# A nanobody interface with triosephosphate isomerase

## The binding site

The starting design is a 119-residue nanobody that rests all three complementarity-determining regions (CDRs) against the glycolytic enzyme triosephosphate isomerase.

Target sequence: MTLSSTTPRPLIAGNWKMNGLSVALDEARAVAAALEAKPPAARVAIFPPATLLHRLSQAVEGAHLLTGGQDCHGKSSGAHTGDVSAEMVADAGGSLVICGHSERRTDHGETSAQVAGKAEAAAAAGLEPIVCVGETLETREAGQAVSFVVSQVRDSLPTSLAGKAFSVAYEPLWAIGTGRTASVDNIVEMHAAIRAELVSRFCEQGRTVLILYGGSVKPENAREILAAPEVGGALVGGASLKAKDFLAIIQAL

Starting nanobody: QLQLVETGGGLVKPGGSLRLSCVVSGFILSLFWMAWVRQAPGKELEWVSSIRQSSNRTYYEDSVKGRFTISTDNAKNTLYLQMSSLKPEDTAVYYCARDQNFRYYIDYWGQGTQVTVSS

Here is the predicted structure of the unmutated complex.
């Protein structure tokens, strides 16, 4: 339909990681209230721990603020104690889910094949997966950053995503949670390579898939990063925990 | 393949009734915000009603409250809009839509079905 957005709006995604008790709902409410007063150009989403997702979704119902899950299992149900399925994320009020975050690839040994399964499950449940890719410092210093990340894109995005909404987040492992970030030139180079792979795999759809930058985005660097070519938004970590910081990043668009 | 397919539009006299249907495929509609949105000739899109069945939440635009009822049949994966006491100003193309958070983030639309209220 010509009145729907077939080109996705930019996305500013706040990944709370392993942070958020009941009092953190006040931060989400403050974000929602500010976005009501000054509607954003971007879609805005917060990804709290699973234990808070339902309450956070209710707290921001009807606002310019979306919610999502930080992970989901590749199966829809079953004997997977401690996991949550994509359907459970949707039932809690989430509309997006992060798949293959660098911390999960590193700390939990998630492979690109497992990430592809999670992305497939998220899309089948009607959620929008955000598929994360990124290289280690060692890989970058070896001159292999682009080839490595392109191979992750290839291996982490199943063909079943064709015709379904998804995004890719580029998170250089050495820049996550460290205060370090890639140069704008390096971001542009990597996002262009990711774009090329998306177009190769998904043709017309690949031209418009959002590519988010997820290395240490902060209020002071957000404008420059978000203005760069092929940056369709941000996957924000620690700077998303407080409404003031997160709003400054949202407003930098 | 997420699809929303509307049916049930047509010509009706003032005071009459119609029921619009939207068959959904590619997701479980009860888990998401579903909406009806309309566009009258020469006018902008106007939100009509929204429902999220799993949370038992429904909302209506003021001009349709008491006349329109949004509902779902989860077994048929179908969204409905029961319209009664129809007025000429209800004439519009009616769209079924999915919204990521009830009002602001429609991500999927149907093709629309024409409703015409006239003598």
């Amino acid at each position: 339909m010509t009145l729907s957005s077939t080109t996705p709006r930019p996305l500013i995604a706040g990944n709370w990681k392993m942070n958020g008790l009941s009092v953190a709902l006040d931060e989400a409410r403050a974000v929602a209230a500010a976005l009501e007063a000054k509607p954003p150009a971007a879609r805005v989403a917060i990804f709290p721990p699973a234990t808070l997702l339902h309450r956070l979704s209710q707290a921001v119902e009807g606002a310019h603020l979306l919610t999502g899950g930080q992970d989901c299992h590749g199966k829809s149900s079953g004997a997977h104690t401690g996991d949550v399925s994509a359907e459970m994320v949707a039932d809690a009020g989430g509309s997006l889910v992060i798949c293959g975050h660098s911390e999960r690839r590193t700390d939990h040994g998630e492979t690109s094949a497992q990430v592809a399964g999670k992305a497939e499950a998220a899309a089948a449940a009607g959620l929008e997966p955000i598929v994360c890719v990124g290289e280690t410092l060692e890989t970058r210093e070896a001159g292999q950053a682009v080839s490595f990340v392109v191979s992750q894109v290839r291996d982490s995005l199943p063909t079943s995503l064709a015709g379904k909404a998804f995004s890719v987040a580029y998170e250089p492992l050495w820049a996550i949670g460290t205060g370090r970030t890639a140069s704008v030139d390096n971001i542009v180079e990597m996002h262009a390579a990711i774009r090329a792979e998306l177009v190769s795999r998904f043709c017309e759809q690949g031209r418009t898939v959002l590519i988010l930058y997820g290395g240490s985005v902060k209020p002071e660097n957000a404008r420059e990063i978000l203005a760069a070519p092929e940056v369709g938004g941000a996957l924000v970590g620690g700077a998303s925990l407080k409404a003031k910081d997160f709003l400054a990043i949202i407003q930098a668009l | 393949q997420l699809q929303l397919v509307e049916t049930g539009g047509g010509l009706v006299k003032p005071g009459g009734s119609l029921r619009l249907s939207c068959v959904v495929s590619g997701f479980i509609l009860s888990l998401f915000w579903m909406a009806w949105v309309r566009q009258a000739p020469g006018k902008e899109l106007e939100w009509v009603s929204s429902i999220r069945q799993s949370s038992n939440r429904t909302y209506y635009e003021d001009s349709v409250k008491g006349r329109f009822t949004i509902s779902t049949d989860n077994a048929k994966n179908t969204l409905y809009l029961q319209m009664s006491s129809l007025k000429p100003e209800d004439t519009a193309v009616y769209y079924c839509a999915r919204d990521q958070n009830f009002r602001y983030y429609i991500d999927y639309w149907g093709q629309g079905t024409q409703v015409t209220v006239s003598s």

Residues are numbered sequentially along each chain, without an antibody numbering scheme. Every structure and binding outcome here comes from computational prediction, not measurement.

In CDR1, Phe32 lies against target Ala90, Ala125, Gly126 and Leu127. In CDR2, Arg52 hydrogen-bonds to the target backbone at Ala90 and Asp91, while Arg57 forms a salt bridge with target Glu61. CDR3 supplies Gln100, which bonds to target Arg43 and Glu128, and Asn101, which bonds to the target backbone at Val60, Gly62, Ala63 and Leu65. Each mutant is made from the running best, initially this design, and compared with it.

## Contacts across the three CDRs

The first mutant has proline in place of Ile28 and alanine in place of Ser54. Predicted binding is stronger, and both swaps enter the running best. Ile28 only grazes target Glu87, whereas proline settles against target Ala125. Position 54 remains at the edge of target Asp91. The new nonpolar contact is a plausible source of the gain, although neither swap is tested alone.

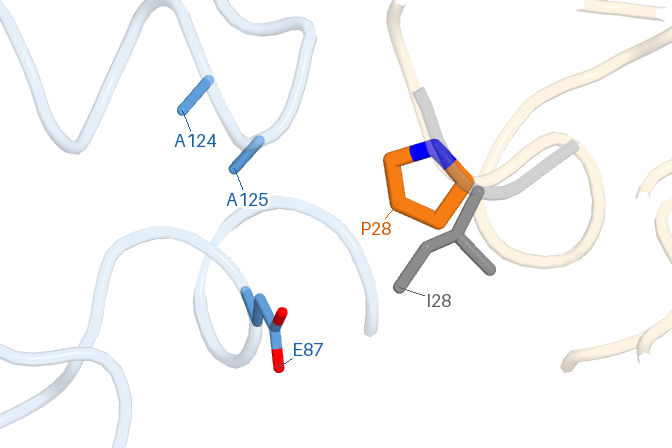
Proline (orange) in place of Ile28 (gray), with target Glu87, Ala124 and Ala125 in blue. In every panel, a dashed line is a polar contact in that particular model; some don't hold up in repeat predictions, and the text doesn't count them.

With tyrosine in place of Phe102 and arginine in place of Tyr108, predicted binding is much weaker. Either ring at 102 covers target Gly62, and position 108 trades a glancing contact with target Ala165 for one with Gly163. The cost may lie elsewhere, since binder Asn101 loses its bonds to target Val60 and Leu65.

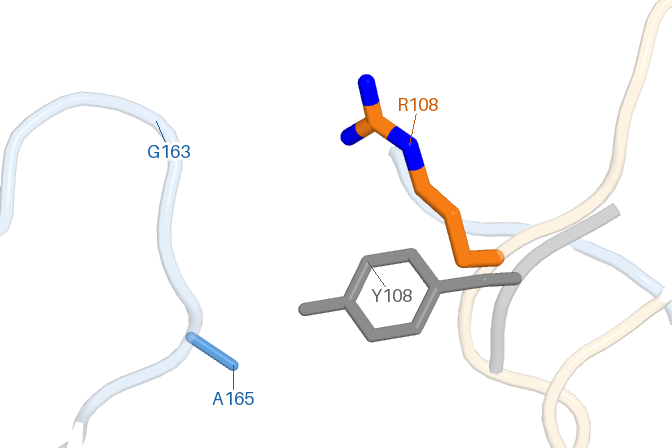
Arginine in place of Tyr108, with target Gly163 and Ala165.

Methionine in place of Arg52, together with aspartate in place of Gln100, weakens predicted binding greatly. The nanobody can no longer be placed reliably. Methionine cannot donate arginine's hydrogen bonds, and aspartate would bring a shorter, negative side chain toward target Glu128, so either swap could be responsible.

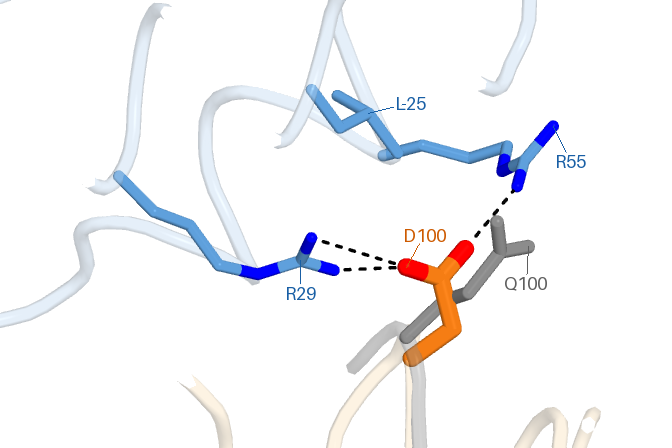
Aspartate in place of Gln100, with the earlier binder overlaid on the new pose and target Leu25, Arg29 and Arg55 drawn.

Lysine in place of Asn56 and asparagine in place of Phe102 also give far weaker predicted binding. Beforehand, Asn56 has no lasting target contact and Phe102 leans on target Gly62. The mutant's pose is too uncertain for its contacts to explain the loss.

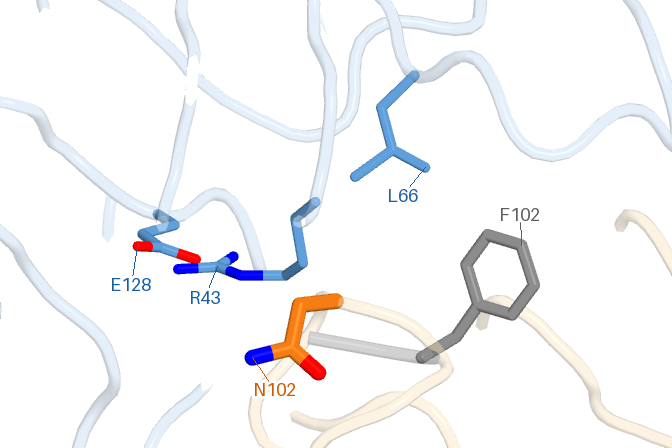
Asparagine in place of Phe102, with the earlier binder overlaid on the new pose and target Arg43, Leu66 and Glu128 drawn.

## The target loops around His64 and Gly126

The next mutant carries lysine in place of Arg98 and asparagine in place of Tyr104. Its predicted binding is stronger, and it becomes the running best. Lysine keeps the hydrogen bond to the backbone of target Gly126 and also nestles against that residue. Where tyrosine simply rests on target His64, asparagine adds hydrogen bonds to it and to the backbone of Gly62 and Ala63, as a small amide is well suited to do. Either swap may outweigh the lost bond between binder Tyr59 and target Glu61.

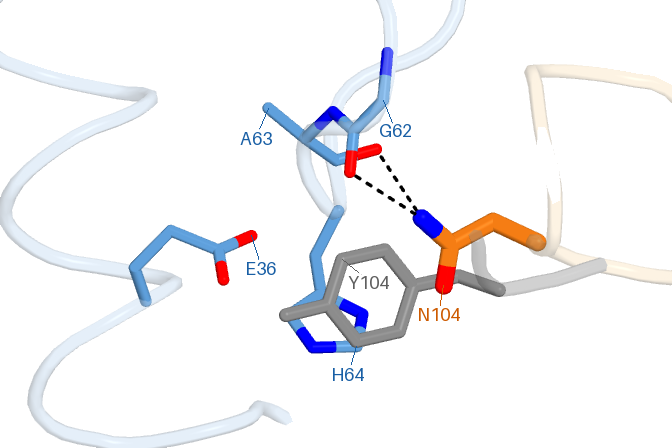
Asparagine in place of Tyr104, with target Glu36, Gly62, Ala63 and His64.

Putting methionine in place of Phe27 and leucine in place of Asp107 makes predicted binding much weaker. Leucine gains a contact with target Ala165, but methionine only brushes target Gly126, where the phenyl ring sat, and binder Lys98 loses its packing there too. A flat ring may cover this glycine better than a flexible chain does.

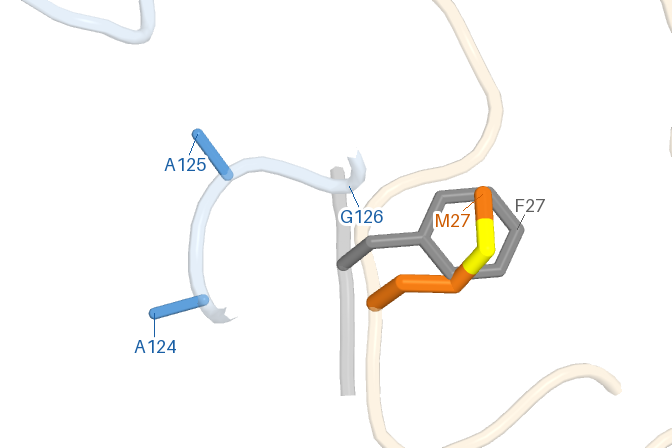
Methionine in place of Phe27, with target Ala124, Ala125 and Gly126.

With arginine in place of Lys98 and glycine in place of Asn104, predicted binding weakens sharply. Arginine retains the bond to target Gly126 without the packing, and glycine gives up all of asparagine's contacts. Binder Gln100 and Asn101 also lose bonds to target Glu128 and Gly62, respectively, suggesting a wider loosening of CDR3.

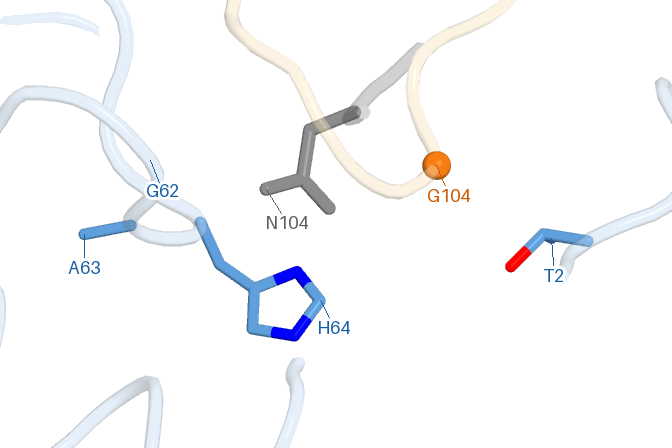
Glycine in place of Asn104, with target Thr2, Gly62, Ala63 and His64.

Tryptophan in place of Asn101 and histidine in place of Asp107 yield much weaker predicted binding. The indole lies against target Glu61 and Gly62 but makes none of asparagine's backbone bonds, a likely penalty. Histidine gains a bond to target Arg43, while binder Gln100 loses its own.

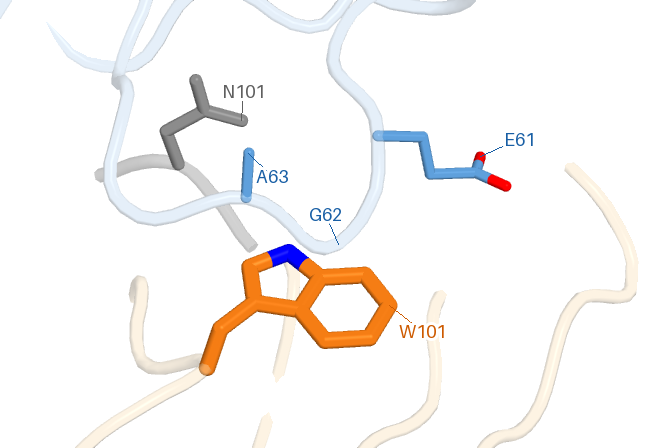
Tryptophan in place of Asn101, with the earlier binder overlaid on the new pose and target Glu61, Gly62 and Ala63 drawn.

When arginine in place of Lys98 accompanies asparagine in place of Phe102, predicted binding is weaker. Packing diminishes at both target glycines, Gly126 and Gly62, and binder Asn104 loses its hydrogen bonds. A new salt bridge from binder Arg103 to target Glu36 apparently fails to compensate.

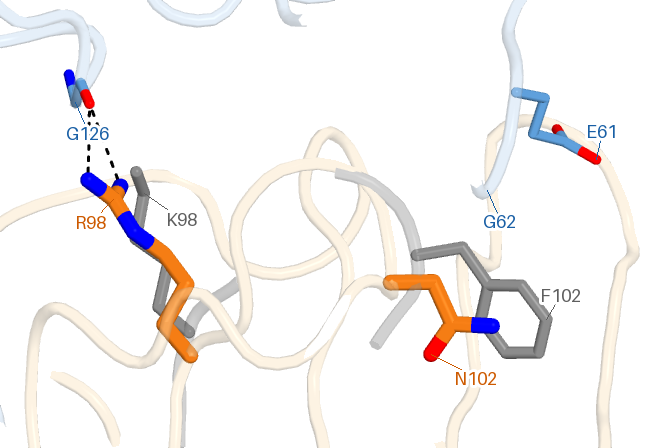
Arginine in place of Lys98 and asparagine in place of Phe102, with target Glu61, Gly62 and Gly126.

## Aromatic contacts and their polar neighbours

A mutant with arginine in place of Asp107 and asparagine in place of Tyr108 is predicted to bind far more weakly. Unlike aspartate, arginine reaches target Glu128, but this salt bridge puts it near the like charge of target Arg43. Asparagine forfeits tyrosine's contact with target Lys164 and its backbone bond to Ala165. Repulsion and lost contact may both contribute.

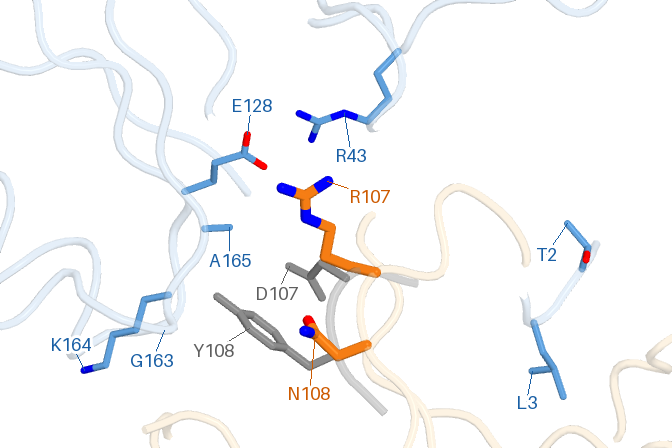
Arginine in place of Asp107 and asparagine in place of Tyr108, with target Thr2, Leu3, Arg43, Glu128, Gly163, Lys164 and Ala165.

Leucine in place of Phe32 and asparagine in place of Trp33 leave predicted binding much weaker, and no dependable pose emerges. The original rings meet the nonpolar patch around target Leu127 and the surface of target Glu61, respectively. Smaller side chains may be unable to seat CDR1.

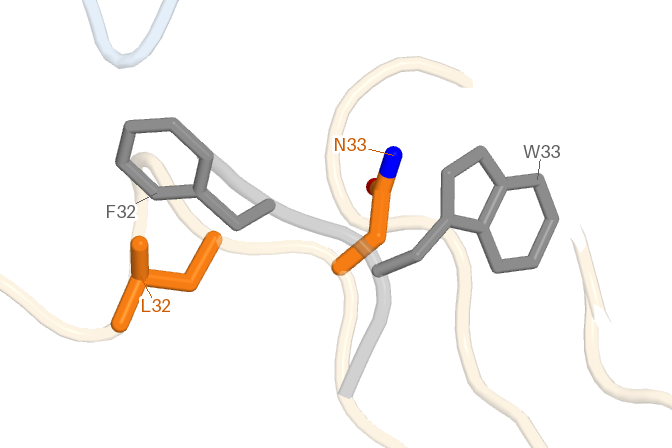
Leucine in place of Phe32 and asparagine in place of Trp33, with the earlier binder overlaid on the new pose and no target residue near enough to draw.

Pairing arginine in place of Lys98 with tyrosine in place of Phe102 weakens predicted binding. The ring still covers target Gly62, and binder Tyr59 regains its bond to target Glu61. Arginine again lacks lysine's packing against target Gly126, which hints at a preference for lysine, though the added hydroxyl could also matter.

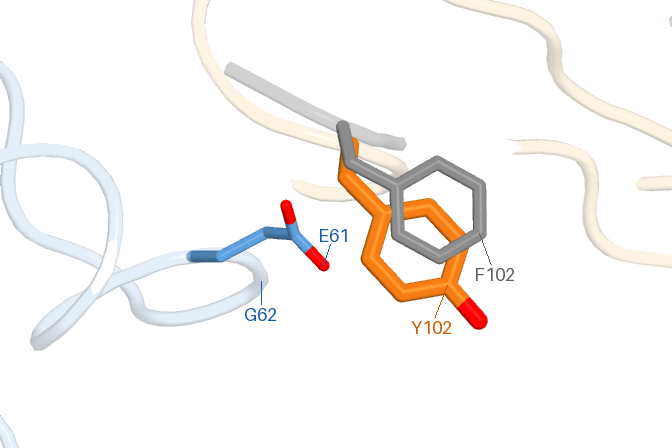
Tyrosine in place of Phe102, with target Glu61 and Gly62.

With glutamate in place of Gly26 and glutamine in place of Tyr105, predicted binding is weaker. Glutamate gains a salt bridge to target Lys164. Glutamine keeps contact with target Leu66 and bonds to the His64 backbone, but loses the ring's packing against target Arg9, Arg43 and His64. That broad coverage may be worth more than the new polar contacts.

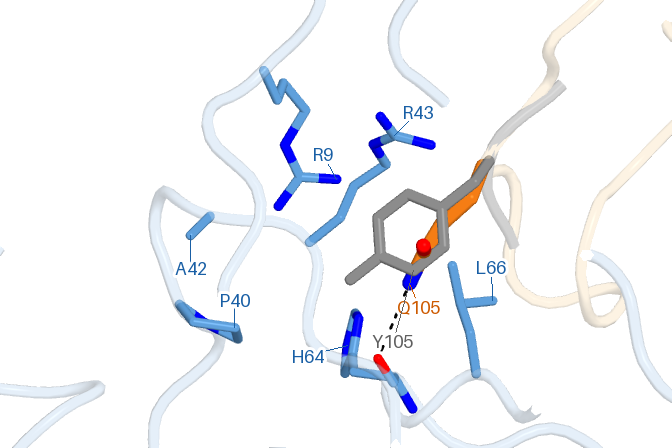
Glutamine in place of Tyr105, with target Arg9, Pro40, Ala42, Arg43, His64 and Leu66.

Lysine in place of Pro28 and tyrosine in place of Asn101 produce much weaker predicted binding. Lysine exchanges contact with target Ala125 for a salt bridge to Glu87. Tyrosine lies against target Leu65 and Leu66 but, like tryptophan, makes none of asparagine's backbone bonds, so large rings seem ill suited here.

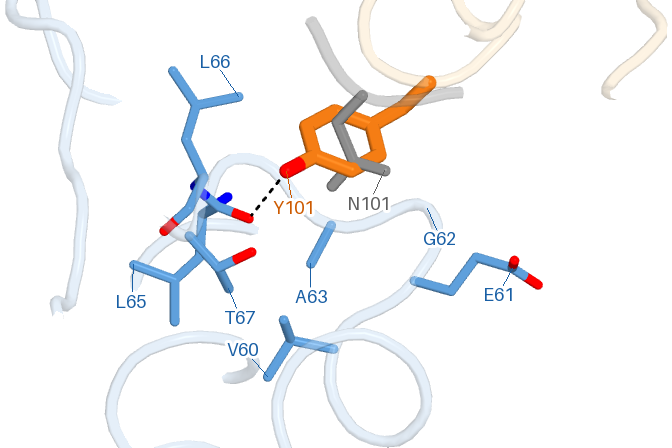
Tyrosine in place of Asn101, with target Val60, Glu61, Gly62, Ala63, Leu65, Leu66 and Thr67.

Glycine in place of Phe102 and tyrosine in place of Asn104 leave predicted binding about the same, and the running best stands. Neither new residue holds a steady target contact, and binder Asn101 loses its bonds to target Val60 and Gly62. Binder Arg103 gains a salt bridge to target Glu36, but the contacts do not readily explain why the losses are tolerated.

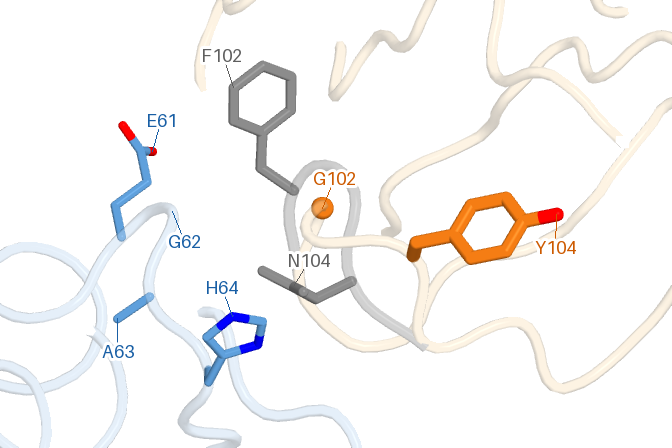
Tyrosine in place of Asn104 and glycine in place of Phe102, with target Glu61, Gly62, Ala63 and His64.

## The whole interface

The best design carries Pro28, Ala54, Lys98 and Asn104. Its predicted binding is much stronger than that of the starting design, and its interface is modelled with confidence.

Final nanobody: QLQLVETGGGLVKPGGSLRLSCVVSGFPLSLFWMAWVRQAPGKELEWVSSIRQASNRTYYEDSVKGRFTISTDNAKNTLYLQMSSLKPEDTAVYYCAKDQNFRNYIDYWGQGTQVTVSS

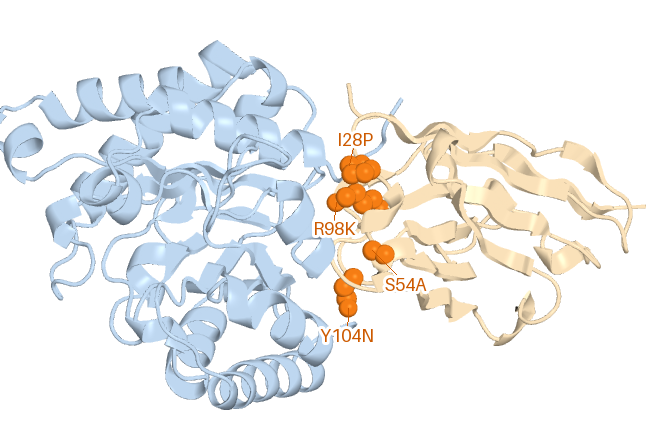
The final complex, with the target pale blue, the binder pale orange and side chains that differ from the start as orange spheres.

The predictions favor a binder that hydrogen-bonds to the target's exposed backbone and covers the adjacent surface with rings. Because the swaps come in pairs, each positional preference is an inference. In CDR3, the favored residues are amides at 100 and 101, lysine at 98 against target Gly126, and tyrosines at 105 and 108. Phe102 and Asn104 suit the target loop around Gly62, though neither is indispensable. Elsewhere, the predictions favor aromatics at binder positions 27, 32 and 33, a compact proline at 28 and a hydrogen-bonding arginine at 52.

They disfavor bulky rings at binder position 101, an acid at 100, and leucine, histidine or arginine at 107. New salt bridges bring no predicted gain in these mutants when existing packing or backbone bonds are lost alongside them.